The target was the putative nitrogen fixation protein NifT from Gammaproteobacteria: MANIILRQRADGMHCYIAKKDLEAKVTFLEFDRPDYWGGRIELESGQDWFIAPLTARPAFPVTLRAKKCES

The starting binder was an antibody Fv: VH: QVQLVQSGAEVKKPGASVKVSCKASGYTVNPPLAHWVRQAPGQGLEWVGWIYIGLGIQFYAQKFRGRVTMTRDTSISTAYMELSRLRSDDTAVYYCARQFITKNKIIERYWGRGTLVTVSS VL: QAVLTQPPSVSGAPGQRVTISCTGSSSPSGIFLVGHWYQQLPGTAPKLLIYGADYRPSGVPDRFSGSKSGTSASLAITGLQAEDEADYYCQSSSMLDWDWVFGGGTQLTVL

Predicted structure:
Amino acid sequence: MANIILRQRADGMHCYIAKKDLEAKVTFLEFDRPDYWGGRIELESGQDWFIAPLTARPAFPVTLRAKKCES
Amino acid sequence: QVQLVQSGAEVKKPGASVKVSCKASGYTVNPPLAHWVRQAPGQGLEWVGWIYIGLGIQFYAQKFRGRVTMTRDTSISTAYMELSRLRSDDTAVYYCARQFITKNKIIERYWGRGTLVTVSS
Amino acid sequence: QAVLTQPPSVSGAPGQRVTISCTGSSSPSGIFLVGHWYQQLPGTAPKLLIYGADYRPSGVPDRFSGSKSGTSASLAITGLQAEDEADYYCQSSSMLDWDWVFGGGTQLTVL
């Protein structure tokens, strides 16, 4: 479990993981709906993370709890 | 129509384990989450935990960590909750609640009818 | 550790409007998704009434409505009917805790 920071940039959404000092572009988000948002998140770094789905799209930037997915 | 069918009532002795099942039928899309909620006689709702079906990721309420295990079998659309080292205060109706996602909206969160688990000496 | 506080009981006469409050204690993250409501009729499983503060699933009459402000939510029932006599629970989650939290429940009596 780690906290991640998601922010919108001109070229898309970016994810920062402070404990890893890692920043990467988000390439996939499983649920990107106004009423259901989150799930599996894939980074261009090759890492996959999981965010428990929310019942609303958050305002960005946002800090969220996430779990790194193991392959 | 979507239905959640739970396994039948169980009577257990203290120290035993129970495994409750929750089968979803009538779905056109696999629901991503299954929640387990219990209700002791005459009391309110108590969340036990959830399992994210597609990834098999679980998250349990702290009170139940070390005693609860949630699993699933996606081939038969069934979620499971197993509670071990039962005590008399685990006597409750155990509900599963599952959420549906369509491409355009969440339709609703449906609840099973509950499974009564009675723990008595 | 969010706590959701509801009045233990409310009452109203048929045709009246009642409200049920749900007050969240705190959320360290500042993101607190309060506003799900469930109706539990005697001897039955809970049923979702309101999702995400103000969305009504199909089959829920429009006399049920929800609203939220900050960490608090409110369920309103207009045109109160005898069949509305039930227990009502609010529910929330937090982005940092992943927990579901239920309020203690409110028993609605129709006089």

Binder residues carry the prefix H: (heavy chain) or L: (light chain), and target residues have none. Numbering is sequential along each chain and follows no antibody scheme.

The site combined strands and loops. CDR-H2 lay against Phe50, Ala52 and Pro53 and reached Glu30, while CDR-H1 and CDR-H3 met the loop bearing Phe31, Arg33 and Tyr36. The light chain covered Leu54, Thr55 and the strand around Arg65.

Each round tested a substitution on the template, meaning the best design up to that point. All structures and binding effects were predicted by computation, and none was measured.

Round 1 tested L:M95V in CDR-L3, where the methionine touched Leu54, Pro58 and Leu64. The substitution was predicted to be binding-neutral, and the template stayed. Valine kept both leucine contacts but no longer reached Pro58, which suggested that the extra length of methionine mattered little.

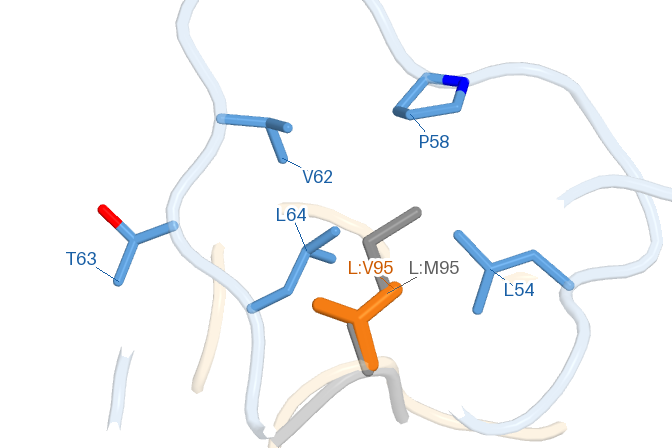
L:M95V near Leu54, Pro58 and Leu64, with the old side chain gray, the new one orange and target residues blue. Each close-up shows one of several predicted models, with close polar atoms joined by dashes; the text counts only contacts that most of the models share.

Round 2 tested L:W98Q. This CDR-L3 tryptophan lay against Met1, Phe50, Ile51, Ala52, Arg65 and Ala66 and hydrogen-bonded to the Arg65 backbone. According to the model, the substitution likely diminished binding greatly, and it was dropped. The variant could not be placed reliably on the target. Glutamine can donate a hydrogen bond, but it probably could not replace the broad indole surface.

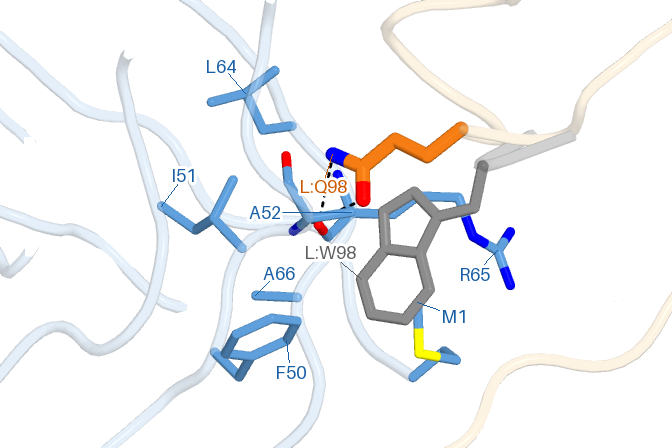
L:W98Q among Met1, Phe50, Ala52, Arg65 and Ala66.

Round 3 tested L:S93Q, at a CDR-L3 serine with no consistent target contact. Relative to the template, it made the Fv a better predicted binder, and it was carried forward. Glutamine hydrogen-bonded to the Pro53 backbone and rested against Leu54, although framework residue L:Tyr51 lost its bond to the Asp35 backbone. The longer side chain apparently reached a polar backbone group that serine could not.

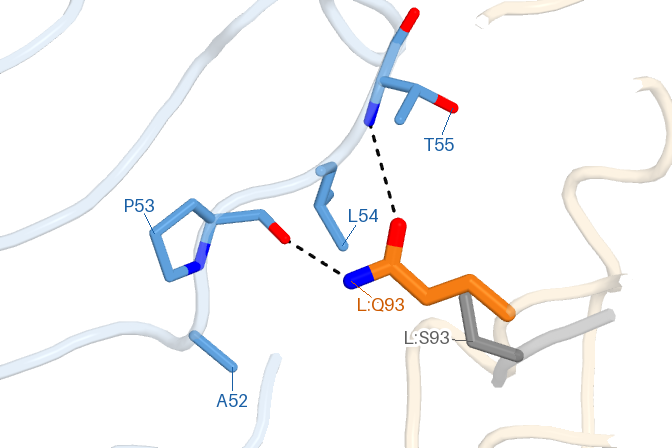
L:S93Q beside Pro53, Leu54 and Thr55.

Round 4 tested H:E108D in CDR-H3, where the glutamate had no lasting hold on the target. The substitution was a computed gain for binding and joined the template. Aspartate made no stable contact either, but L:Tyr51 regained its bond to the Asp35 backbone, while H:Gln99 lost one to Tyr36. These contacts did not clearly explain the gain; an indirect effect on loop shape was possible.

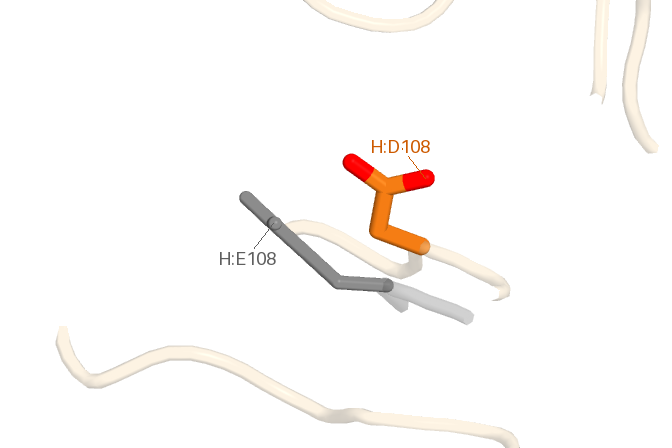
H:E108D, with no target residue close enough to draw.

Round 5 tested H:L55G in CDR-H2, where the leucine leaned on Arg40 and Phe50. The model indicated that it likely diminished binding, so leucine stayed. Glycine formed a backbone-to-backbone hydrogen bond with Glu70, and its neighbours gained contacts with Glu30, Lys67 and Cys69, but heavy-chain contacts with Tyr36, Ala52 and Pro53 were lost. Removing the side chain probably uncovered part of Phe50 and let the loop shift.

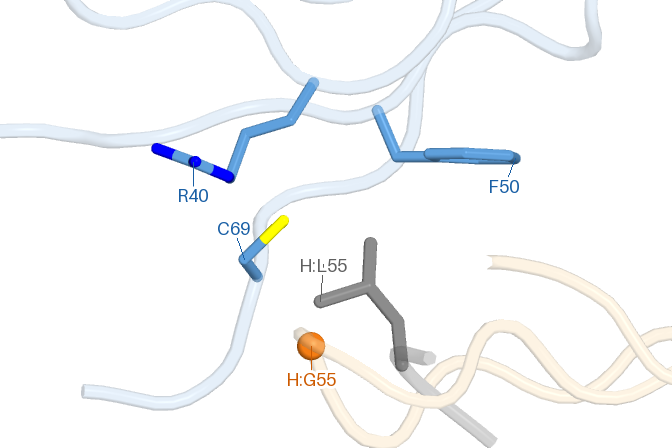
H:L55G next to Arg40, Phe50 and Cys69.

Round 6 tested H:I107E, at a CDR-H3 isoleucine that touched Asp35 and Tyr36 in the template. It left the Fv a roughly equivalent binder in the prediction and was not adopted. Glutamate held no target contact, and H:Gln99 and H:Ile101 lost some packing. However, H:Thr102 and H:Lys103 gained backbone hydrogen bonds to Arg33, and H:Ile106 met Tyr36, so the loop seemed to compensate by rearranging.

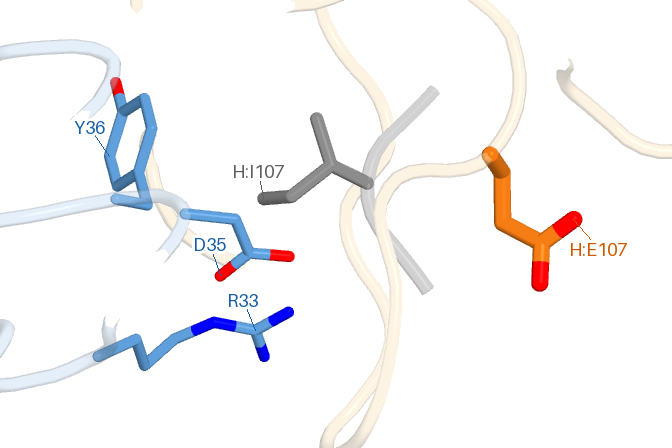
H:I107E alongside Arg33, Asp35 and Tyr36.

Round 7 tested H:I101H in CDR-H3, where the isoleucine sat against Phe31 and Tyr36. The substitution was a predicted loss for binding and was set aside. Histidine kept Tyr36 and both touched and hydrogen-bonded to Arg33, but it left Phe31, and L:Leu96 lost Leu64. The new polar bond apparently did not repay the loss of nonpolar packing against the aromatic pair.

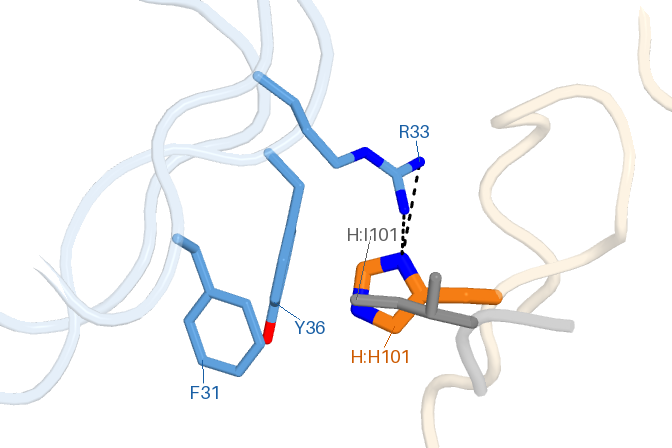
H:I101H with Phe31, Arg33 and Tyr36.

Round 8 tested L:M95I, with the methionine now touching Leu54 and Leu64. From what the model said, it likely had no real effect on binding, and methionine remained. Isoleucine met the same leucines. Together with the valine result, this suggested that aliphatic side chains of several shapes suited this hydrophobic patch.

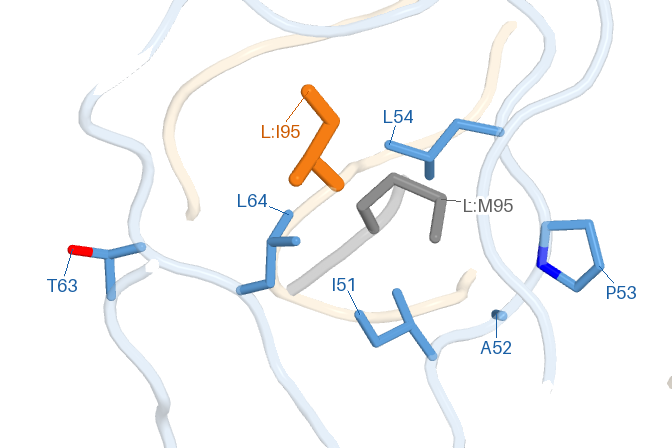
L:M95I near Pro53, Leu54 and Leu64.

Round 9 tested H:Y52A. This CDR-H2 tyrosine hydrogen-bonded to Glu30 and lay against Phe50 and Pro53. Compared with the template, the variant was a poorer predicted binder and was discarded. Alanine retained only Phe50, and L:Tyr51 lost its packing against Asp35. The likely cost was the removal of both a ring reaching Pro53 and a hydroxyl suited to a carboxylate.

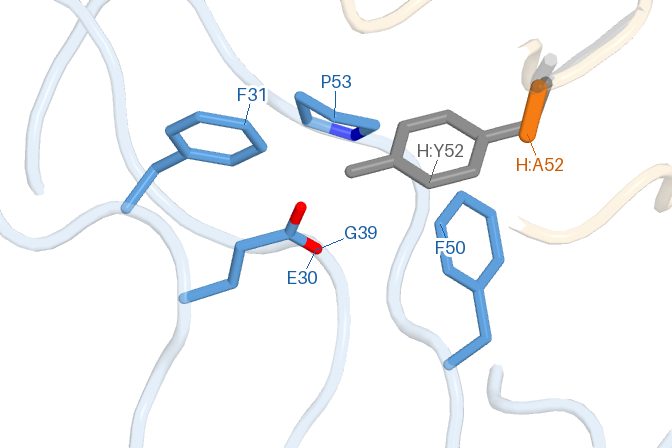
H:Y52A beside Glu30, Phe50 and Pro53.

Round 10 tested H:F59L, at a CDR-H2 phenylalanine that only grazed Met1 and Arg65. The substitution was a modelled loss for binding and was not kept. Leucine made no persistent contact, and L:Leu96 lost its backbone hydrogen bond to Arg65. The ring may have supported the neighbouring CDR-L3, since its faint target contacts hardly explained the result.

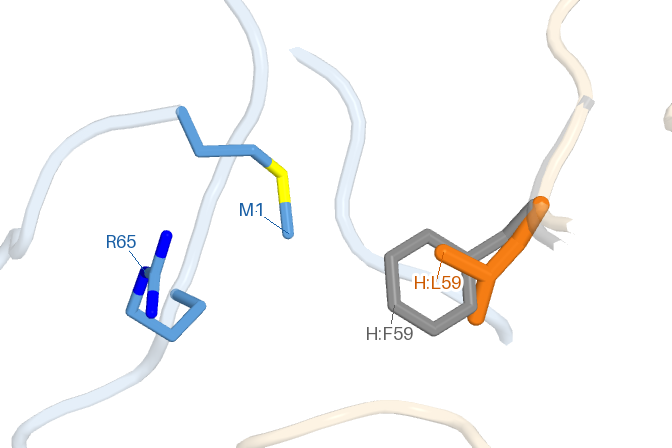
H:F59L with Met1 and Arg65.

Round 11 tested H:Q99G in CDR-H3, where the glutamine rested on Tyr36. The model suggested that binding was likely unaffected, and the template stood. Glycine gave up that contact and L:Leu96 lost its backbone bond to Arg65, while H:Phe59 settled against Arg65. Either the glutamine contributed little or the shifts offset one another.

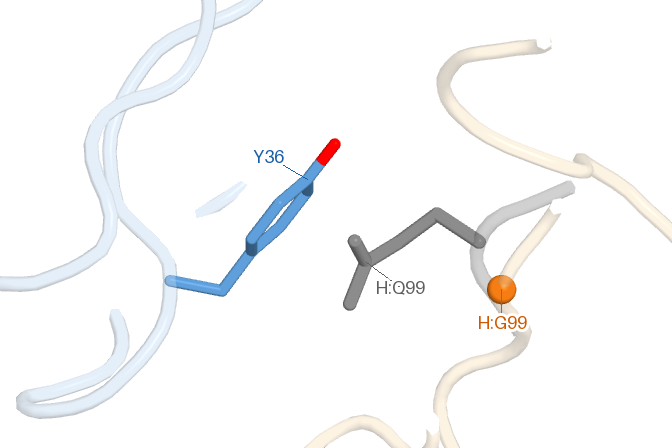
H:Q99G next to Tyr36.

Round 12 tested L:W98F, with the tryptophan touching Met1, Phe50, Ala52, Arg65 and Ala66 and bonding to the Arg65 backbone. Relative to the template, it made the Fv a far poorer predicted binder, and tryptophan stayed. Phenylalanine reached only Ala52 and Arg65. The heavy chain gained contacts with Arg33, Phe50 and Pro53, but H:Pro32 left Phe31 and Tyr36, and L:Leu96 lost its bond to Arg65. Since neither glutamine nor phenylalanine sufficed, the position probably needed the indole's size and NH donor together.

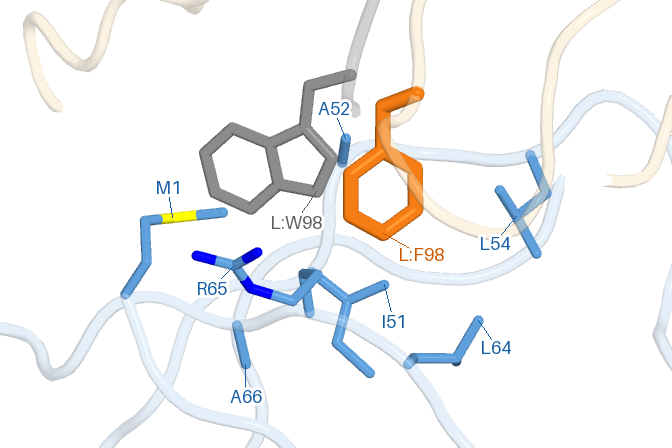
L:W98F among Met1, Ala52, Arg65 and Ala66.

Round 13 tested H:I57F in CDR-H2, where the isoleucine touched Phe50. The substitution was a computed loss for binding and was rejected. Phenylalanine kept Phe50 and added Lys67 and Cys69, yet H:Tyr52 lost Pro53 and L:Leu96 lost Leu64. The bulkier ring probably gained its contacts by displacing more useful ones elsewhere.

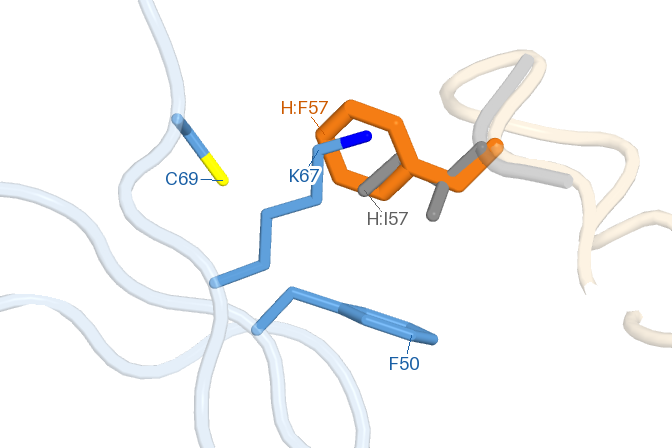
H:I57F near Phe50, Lys67 and Cys69.

Round 14 tested H:Y52M, at the tyrosine that bonded to Glu30 and covered Phe50 and Pro53. By the model's account, it likely diminished binding severely, and the template was unchanged. No dependable bound arrangement emerged, so contacts could not explain why methionine fared worse than alanine. Both lacked the ring and hydroxyl, which pointed to a need for more than hydrophobic bulk.

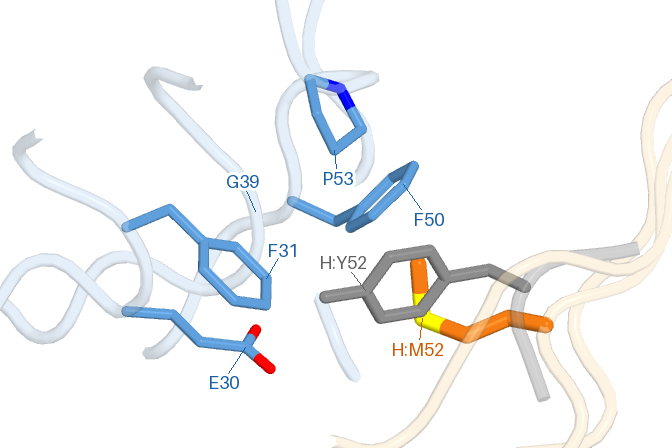
H:Y52M laid onto the earlier design's pose, with Glu30, Phe50 and Pro53.

Round 15 tested L:W100Y, at a CDR-L3 tryptophan without stable target contact. Against the template, it made the Fv a better binder in the model, and it was retained. Tyrosine just brushed Pro53. Meanwhile, L:Asp97 formed a salt bridge with Arg65, and L:Leu96 lost its backbone bond to that residue. The smaller ring may have let the loop settle so that the opposite charges could pair.

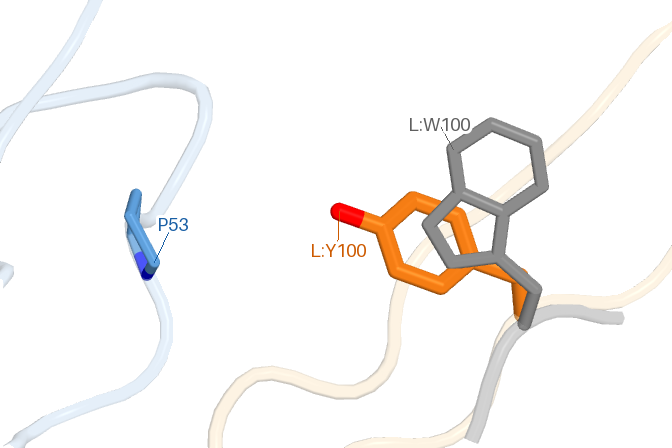
L:W100Y beside Pro53.

Round 16 tested L:L96A in CDR-L3, where the leucine now only skimmed Thr63, Leu64 and Arg65. The substitution was binding-neutral in the prediction and was not carried forward. Alanine lightly touched Arg65, and the L:Asp97 salt bridge disappeared. The leucine side chain therefore seemed dispensable, and the salt bridge alone was unlikely to explain the previous round's gain.

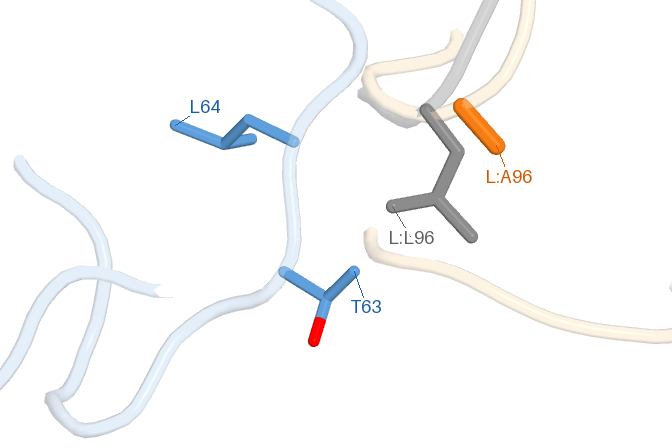
L:L96A alongside Thr63 and Leu64.

Round 17 tested H:P32L in CDR-H1. The proline had touched Phe31 and Tyr36 in the starting design but had no consistent contact in the current template. According to the model, the substitution likely enhanced binding, and it was adopted. Leucine lay against both rings, while H:Gln99 lost its packing on Tyr36. The longer nonpolar side chain probably reached the aromatic pair more readily.

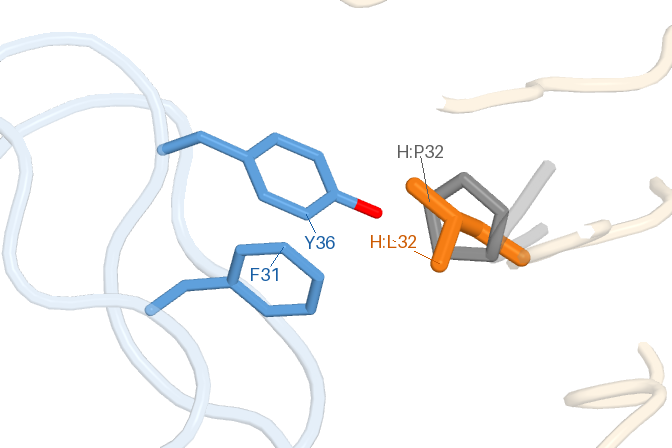
H:P32L with Phe31 and Tyr36.

The best design overall carried H:P32L/H:E108D/L:S93Q/L:W100Y. It was predicted to bind far better than the start, and its interface was modelled with confidence. Its sequence was: VH: QVQLVQSGAEVKKPGASVKVSCKASGYTVNPLLAHWVRQAPGQGLEWVGWIYIGLGIQFYAQKFRGRVTMTRDTSISTAYMELSRLRSDDTAVYYCARQFITKNKIIDRYWGRGTLVTVSS VL: QAVLTQPPSVSGAPGQRVTISCTGSSSPSGIFLVGHWYQQLPGTAPKLLIYGADYRPSGVPDRFSGSKSGTSASLAITGLQAEDEADYYCQSQSMLDWDYVFGGGTQLTVL

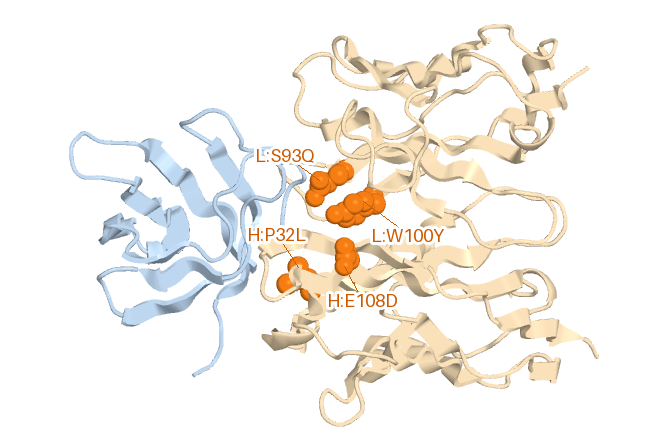
The final complex, with the target pale blue, the binder pale orange and side chains differing from the start as orange spheres.

Overall, the predictions favored two aromatic anchors around Phe50. L:Trp98 spanned Met1, Phe50, Ala52 and Ala66 while bonding to the Arg65 backbone, and H:Tyr52 covered Phe50 and Pro53 while bonding to Glu30. Around them, the preferred residues were aliphatic H:Leu55 and H:Ile57 on Phe50, and aromatic H:Phe59 near Arg65.

The Phe31 and Tyr36 patch favored nonpolar partners: leucine over proline at H:32, and isoleucine over histidine at H:101, although H:Ile101 was not among the final contacts. The loop from Pro53 to Thr55 suited the long polar side chain of L:Gln93, which in the final model bonded to both backbones and to the Thr55 side chain. The smaller H:Asp108 and L:Tyr100 were also preferred, probably for indirect reasons. Positions L:95, L:96, H:99 and H:107 tolerated the substitutions tried.

The predictions disfavored replacing either anchor, even with phenylalanine at L:98. They also disfavored removing the side chain at H:55, putting a bulky ring at H:57 and taking the ring away from H:59.